The chemical problem at this site was how to cover a mixed surface: greasy patches on a helix and the neighbouring strands, interspersed with lysines, glutamates and exposed amides. A binder had to bury the former without stranding the polar groups around them. The target was an Alba-like domain-containing DNA/RNA-binding protein from Trichomonas vaginalis, and the starting design was a helical minibinder of 93 residues.

Target: MEVVNVKQHTQMKTLIEYCEKRIDSDNSPGITIVGEEKAVNKAISIAEILKNKYSLIETTTLEESVAKNEPKLTIYLKKTQNSK

Starting binder: MNAVEAVEAMLDFTLRNAETLAKADDVDAEEPKEIMQFIKELVRSTDSPADKKKYVLGALSSAEAALDNAEVLSDEDVKEAEEILAELKKLMQ

A model of the two together, with the target as the first chain:
Amino acid sequence: MEVVNVKQHTQMKTLIEYCEKRIDSDNSPGITIVGEEKAVNKAISIAEILKNKYSLIETTTLEESVAKNEPKLTIYLKKTQNSK
Amino acid sequence: MNAVEAVEAMLDFTLRNAETLAKADDVDAEEPKEIMQFIKELVRSTDSPADKKKYVLGALSSAEAALDNAEVLSDEDVKEAEEILAELKKLMQ
Repeated sequence: MEVVNVKQHTQMKTLIEYCEKRIDSDNSPGITIVGEEKAVNKAISIAEILKNKYSLIETTTLEESVAKNEPKLTIYLKKTQNSK
Repeated sequence: MNAVEAVEAMLDFTLRNAETLAKADDVDAEEPKEIMQFIKELVRSTDSPADKKKYVLGALSSAEAALDNAEVLSDEDVKEAEEILAELKKLMQ
């Protein structure tokens, strides 16, 4: 599963477009979004936007470094298998 | 201050200060506003304590980002951001 590291100064639109291309790939099981420190807010927003557009299941892991003021959030977005 | 109140305080701060902060970093002012509006909607729509913690962390990261450019803010706005950050950190415990 591909990992997208969200940078504080990269525009959200650019990251979303990249993520959409990876999700649309026939071989992609989904995507992982990682937000660290001041990029955590952006990572949360990107994940929610993608879930609103694609059929994805989220699993989220918060690293225990929050007490050291270095939080890291890892958001796993897996494509659902459709019963179409 | 509960999670919803603290996130809404950060949204209000962001709406008032986004242009000033964006100018310091030469970036788009609308993105931080959109991010905080999203996080406010998410924290209000969940009953899950784990989800609330995630959204509180999102607002905490916004407060820390704003304080990186504290020199472009008034002393009053810096104090407000520091108070909001303290409340958000308290909620993460």

All structures and binding changes here came from computer predictions, not lab measurements.

## Round 1: S62E

Binder S62, on helix 3, hydrogen-bonded to target N41. In silico, the S62E variant's affinity improved over the starting design, making it the running best.

The glutamate kept that bond, while binder D25 gained a salt bridge to target K38 and binder S61 lost some contacts. Extra negative charge may have suited this lysine-rich area.

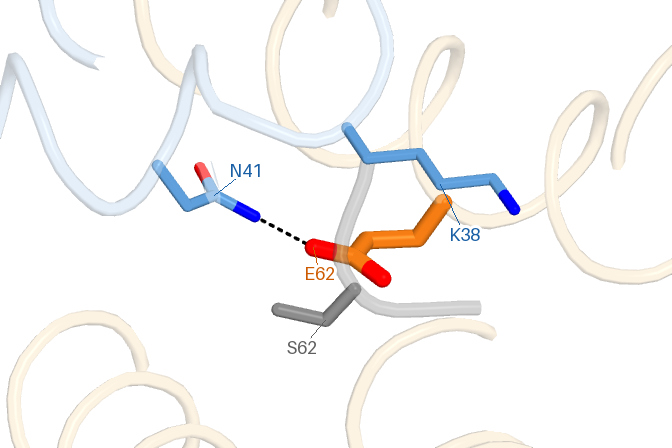
S62E beside target K38 and N41, with the old side chain gray, the new one orange and target residues blue. Here and below, any dashes link polar atoms that lie close in one sampled model; only those that persist from model to model count as bonds in the text.

## Round 2: E31R, F38H, E64P

On binder helix 2, E31 bonded to the target's M12 backbone and paired with its K42, while F38 lay against target S45, E48 and I49. Binder E64 only grazed target N69 and P71. After these changes, the binder was predicted to bind far more loosely.

It could not be placed reliably on the target. Arginine facing a lysine, a more polar ring and a proline within helix 3 were all plausible culprits.

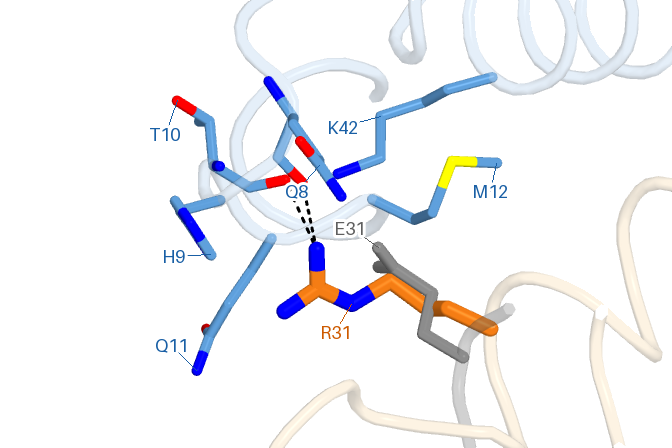
E31R with target Q11, M12 and K42.

## Round 3: S45K, L57F

Binder S45 had no lasting target contact, while L57 sat against target L62, P71 and L73. The predicted binding call for the pair was a gain, and both were carried forward.

Binder K45 stayed out of contact, but F57 also reached target V40, E63 and K72. The ring probably filled this largely hydrophobic patch better, though neither change was tested alone.

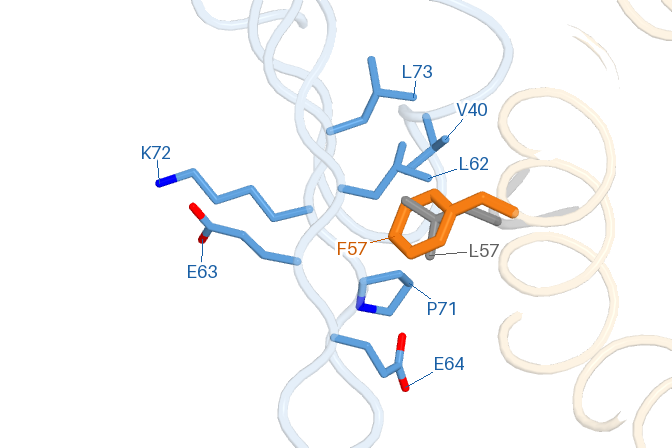
L57F among target V40, L62, P71 and L73.

## Round 4: E62D

Binder E62 was hydrogen-bonded to target N41. In silico, the E62D variant's affinity declined relative to the running best.

The shorter aspartate kept both bond and charge, so charge alone could not explain round 1. Binder D25 lost touch with target Q8, but the contacts offered no clear cause.

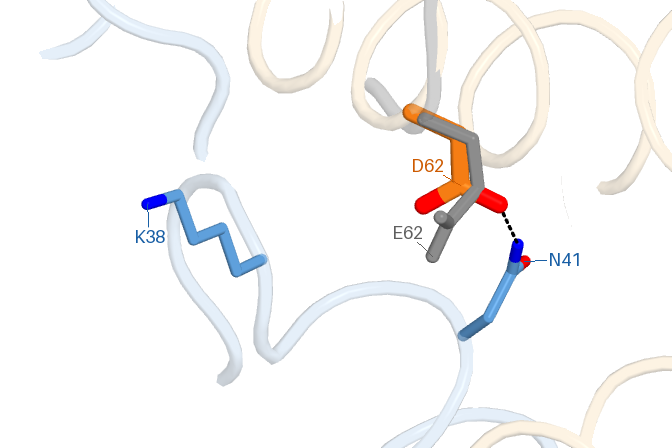
E62D near target K38 and N41.

## Round 5: E62S, E64Y, A66V

Binder E62 bonded to target N41, and binder A66 had no regular partner. Binder E64 touched target N69 and sat near a like charge, the target's own E64. After these changes, the binder was expected to bind about as before, and none was kept.

Serine preserved the N41 bond. Tyrosine hydrogen-bonded to target E64 and rested on N69 and P71, while valine found no partner. Any benefit from relieving the repulsion may have been offset by the other changes.

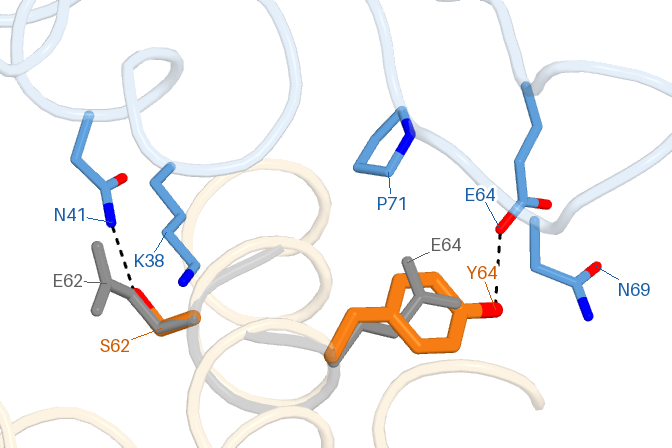
E64Y and E62S with target N41, E64, N69 and P71.

## Round 6: V27I, E62S, E64Y

Binder V27, in a loop, touched target Q8 and H9. Binder E62 still bonded to target N41, and binder E64 lay by target N69 and E64. The computed binding call was a gain, and all three changes entered the running best.

I27 kept the same partners, S62 held the N41 bond and Y64 covered target N69 and P71. Binder D68 also gained a salt bridge to target K38. Set against round 5, this suggested that the larger isoleucine helped, that A66V had hurt, or both.

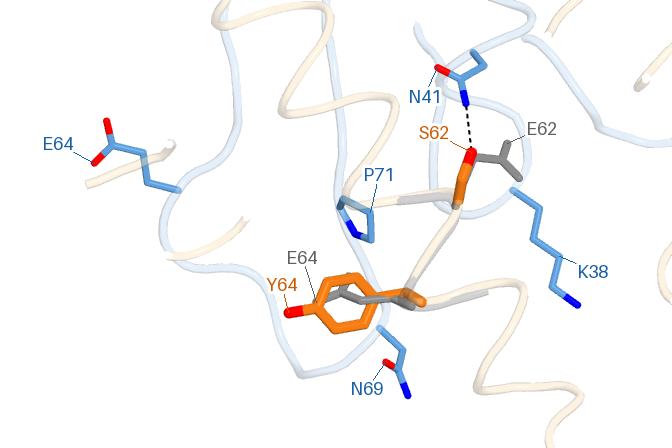
E64Y and E62S alongside target K38, N41, N69 and P71.

## Round 7: D25P, Y64R

Binder D25 bonded to target Q8 and H9 and paired with K38, while binder Y64 lay over target N69 and P71. In silico, this variant's affinity fell far below the running best.

R64 formed a salt bridge with target E64 and bonded to the N69 backbone, but left P71. Proline, with neither a charge nor a backbone NH, lost D25's whole network, which may have outweighed the new bonds.

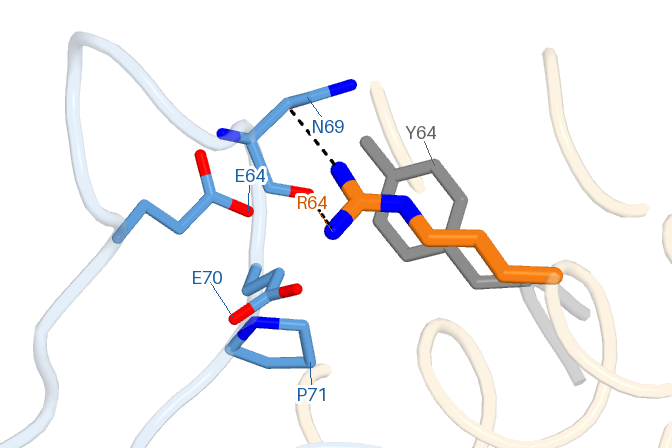
Y64R near target E64, N69 and P71.

## Round 8: F57E

Binder F57 occupied the patch formed by target V40, L62, P71, K72 and L73. After F57E, the binder was predicted to bind more loosely.

Glutamate bonded to the target's K72 backbone but lost V40. A carboxylate among greasy side chains probably cost more in shed water than that bond repaid.

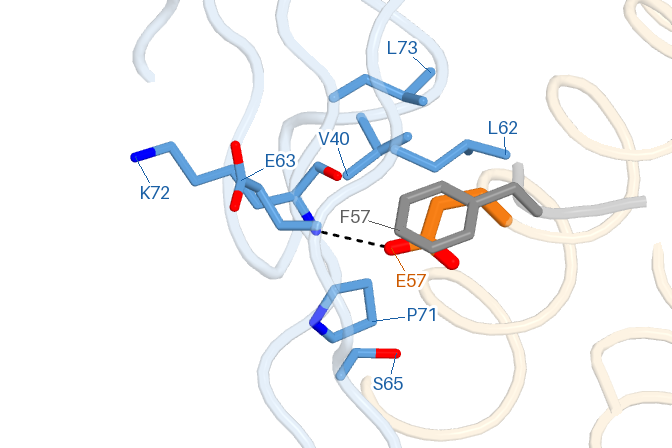
F57E among target V40, L62, P71, K72 and L73.

## Round 9: I35L, F38M, F57L

Binder I35 touched target M12, N41 and K42, binder F38 covered target S45, E48 and I49, and binder F57 filled the patch around target L62. The modelled binding call was a large loss.

L35 let go of target N41, M38 of E48, and L57 of V40 and K72. All remained hydrophobic, so shape seemed to matter beyond greasiness, though the blame could not be divided.

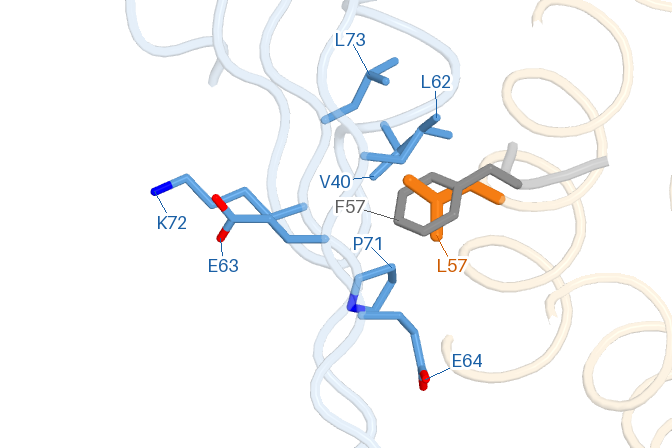
F57L with target V40, L62, P71 and L73.

## Round 10: D25E, G58K, Y64Q

Binder D25 held target Q8, H9 and K38, G58 made a backbone bond to target N41, and Y64 rested on target N69 and P71. In silico, affinity dropped far below the running best.

K58 bonded to target N41 and S45, but the binder shifted and its E31 lost the bonds to target M12 and K42. E25 merely brushed target Q8, and Q64 had no stable contact. Lysine may have wedged the helices apart.

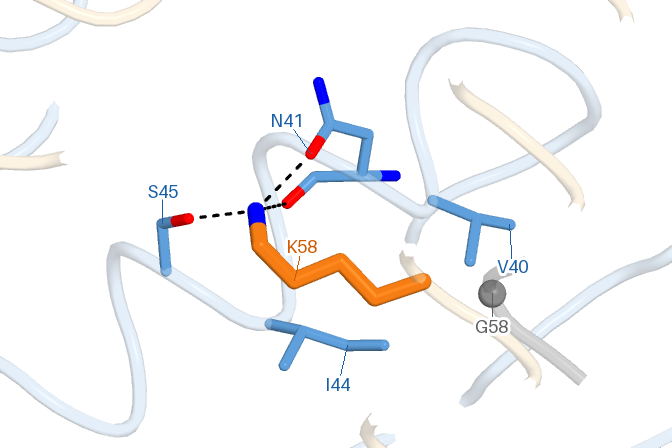
G58K beside target V40, N41, I44 and S45.

## Round 11: G58L

Binder G58 brought its backbone within bonding distance of target N41. After G58L, the binder was expected to bind less tightly.

Leucine touched target N41 and I44, but the backbone bond disappeared, as did binder I39's contact with N41 and Y55's with I44. There seemed to be little room for a bulky side chain.

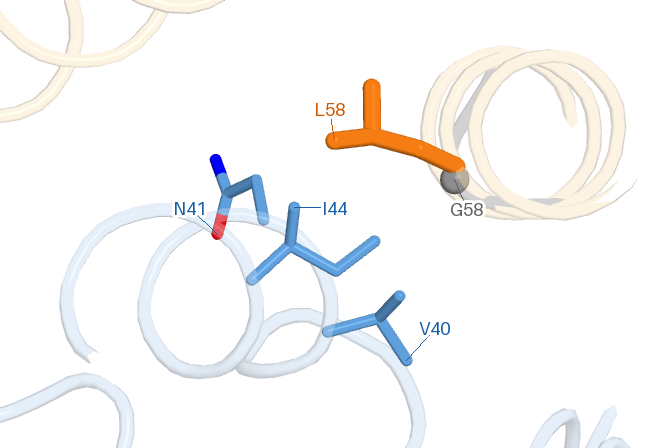
G58L beside target V40, N41 and I44.

## Round 12: E31I, F57L, A65V

Binder E31 bonded to target M12 and K42, F57 sat in the hydrophobic patch, and A65 touched target K38. The predicted binding call was a large loss.

I31 still touched target M12 but could form neither polar bond, a plausible main cost. L57 lost target K72, V65 stayed on K38, and binder I27 came away from target Q8 and H9.

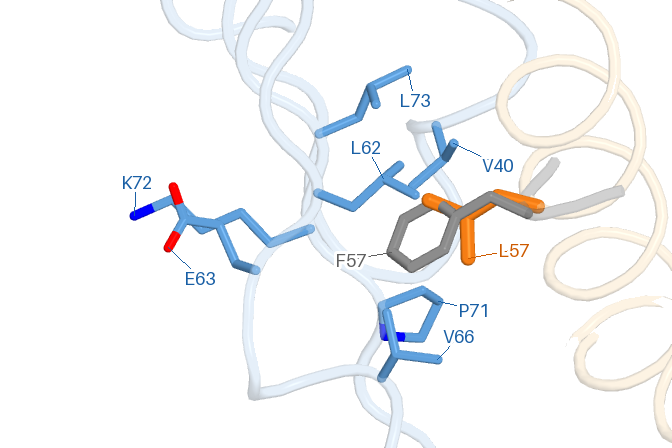
F57L against target V40, L62, P71 and L73.

## Round 13: E31V

Binder E31 linked the target's M12 backbone to its K42 side chain. In silico, the E31V variant's affinity declined sharply relative to the running best.

Valine made no lasting contact. This single change isolated the position and suggested that the long acidic side chain was an anchor.

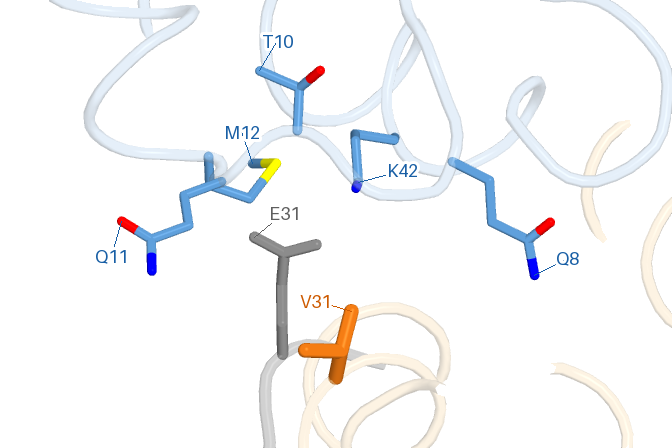
E31V near target Q11, M12 and K42.

## Round 14: E31D, K54V, S62F

Binder E31 held target M12 and K42, and S62 bonded to target N41. Binder K54 lay on target I44 and paired with E48 and E58, despite the nearby target K51. After these changes, the binder was predicted to bind much more weakly.

D31 kept the salt bridge but no longer reached target M12. V54 touched target I44 and T60 without pairing with either acid, and F62 leaned on N41 without bonding. Each change gave up polar interactions, so any could have contributed.

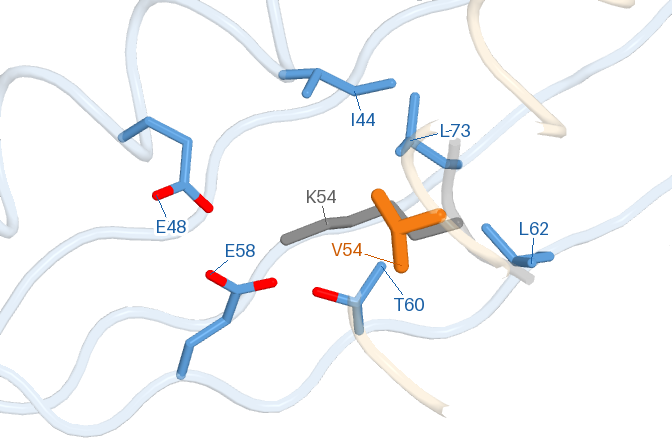
K54V with target I44, E48, E58 and T60.

## Round 15: K54E, F57V

Binder K54 bridged target E48 and E58, and F57 spanned the patch from target V40 to L73. The computed binding call was a loss.

E54 touched target I44 and L73 but put a negative charge beside E58, while V57 reached only target L62 and L73. Repulsion and an underfilled patch were both reasonable explanations.

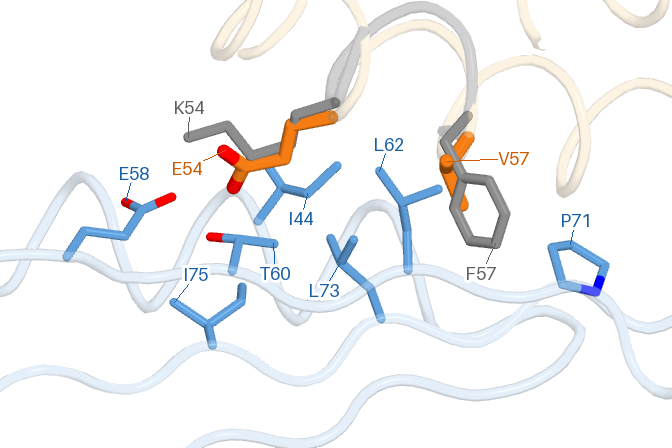
F57V and K54E with target I44, E58, L62 and L73.

## Round 16: F38I, K54V, Y64T

Binder F38 covered target S45, E48 and I49, K54 paired with target E48 and E58, and Y64 lay on target N69 and P71. In silico, affinity ended far below the running best.

I38 retained only target S45 and T64 only N69, while V54 again traded salt bridges for contact with target T60. Together, the smaller side chains probably left too much surface uncovered and charge unpaired.

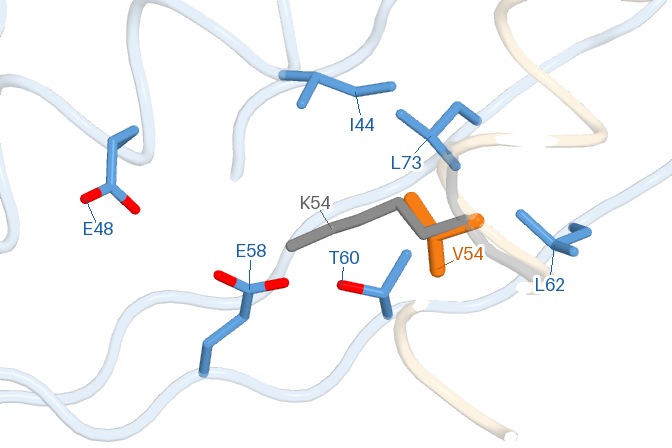
K54V among target I44, E48, E58 and T60.

## Round 17: E31V, K53I

Binder E31 bonded to target M12 and K42, whereas K53 hardly reached target L62. After both changes, the binder was expected to bind far more loosely.

No trustworthy binding arrangement emerged. E31V had been costly alone in round 13, so this said little about K53I.

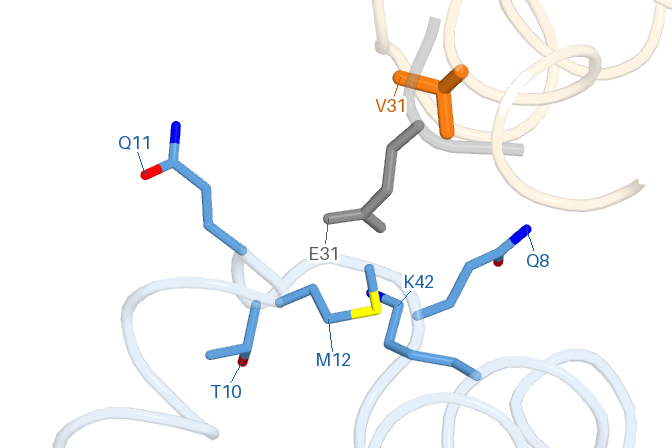
E31V laid onto the earlier design's pose, near target M12 and K42.

## The overall best

The round 6 design finished on top, with a confidently modelled interface and far better predicted binding than the start. It carried V27I, S45K, L57F and E64Y, with position 62 back at serine.

Final binder: MNAVEAVEAMLDFTLRNAETLAKADDIDAEEPKEIMQFIKELVRKTDSPADKKKYVFGALSSAYAALDNAEVLSDEDVKEAEEILAELKKLMQ

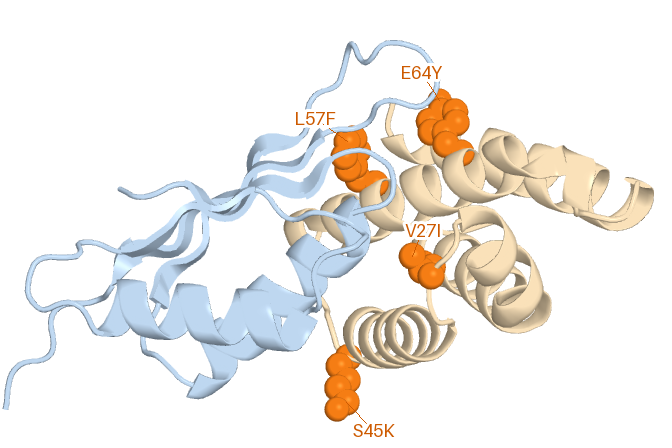
The final complex, with the target pale blue, the binder pale orange and side chains that differ from the start as orange spheres.

## What this target wants

The predictions favored a glutamate at binder position 31, reaching both the target's M12 backbone and K42. They also favored phenylalanine at 57 for the patch around target V40, L62, P71 and L73, and glycine at 58, close against target N41. Single changes supported each of these. Position 62 did well with serine or glutamate bonding to target N41.

On the weaker evidence of combined changes, the predictions favored binder D25 by target Q8, H9 and K38, I27 by Q8 and H9, and I35 by M12 and N41. The same held for binder K54 between target E48 and E58, and for aromatic rings at 38 and 64, over target I49 and P71 respectively.

They argued against shortening or neutralizing binder E31, putting an acid or a smaller side chain at 57, adding bulk at 58, using aspartate at 62 and giving up the positive charge at 54. New contacts did not ensure better predicted binding when established ones were lost along the way.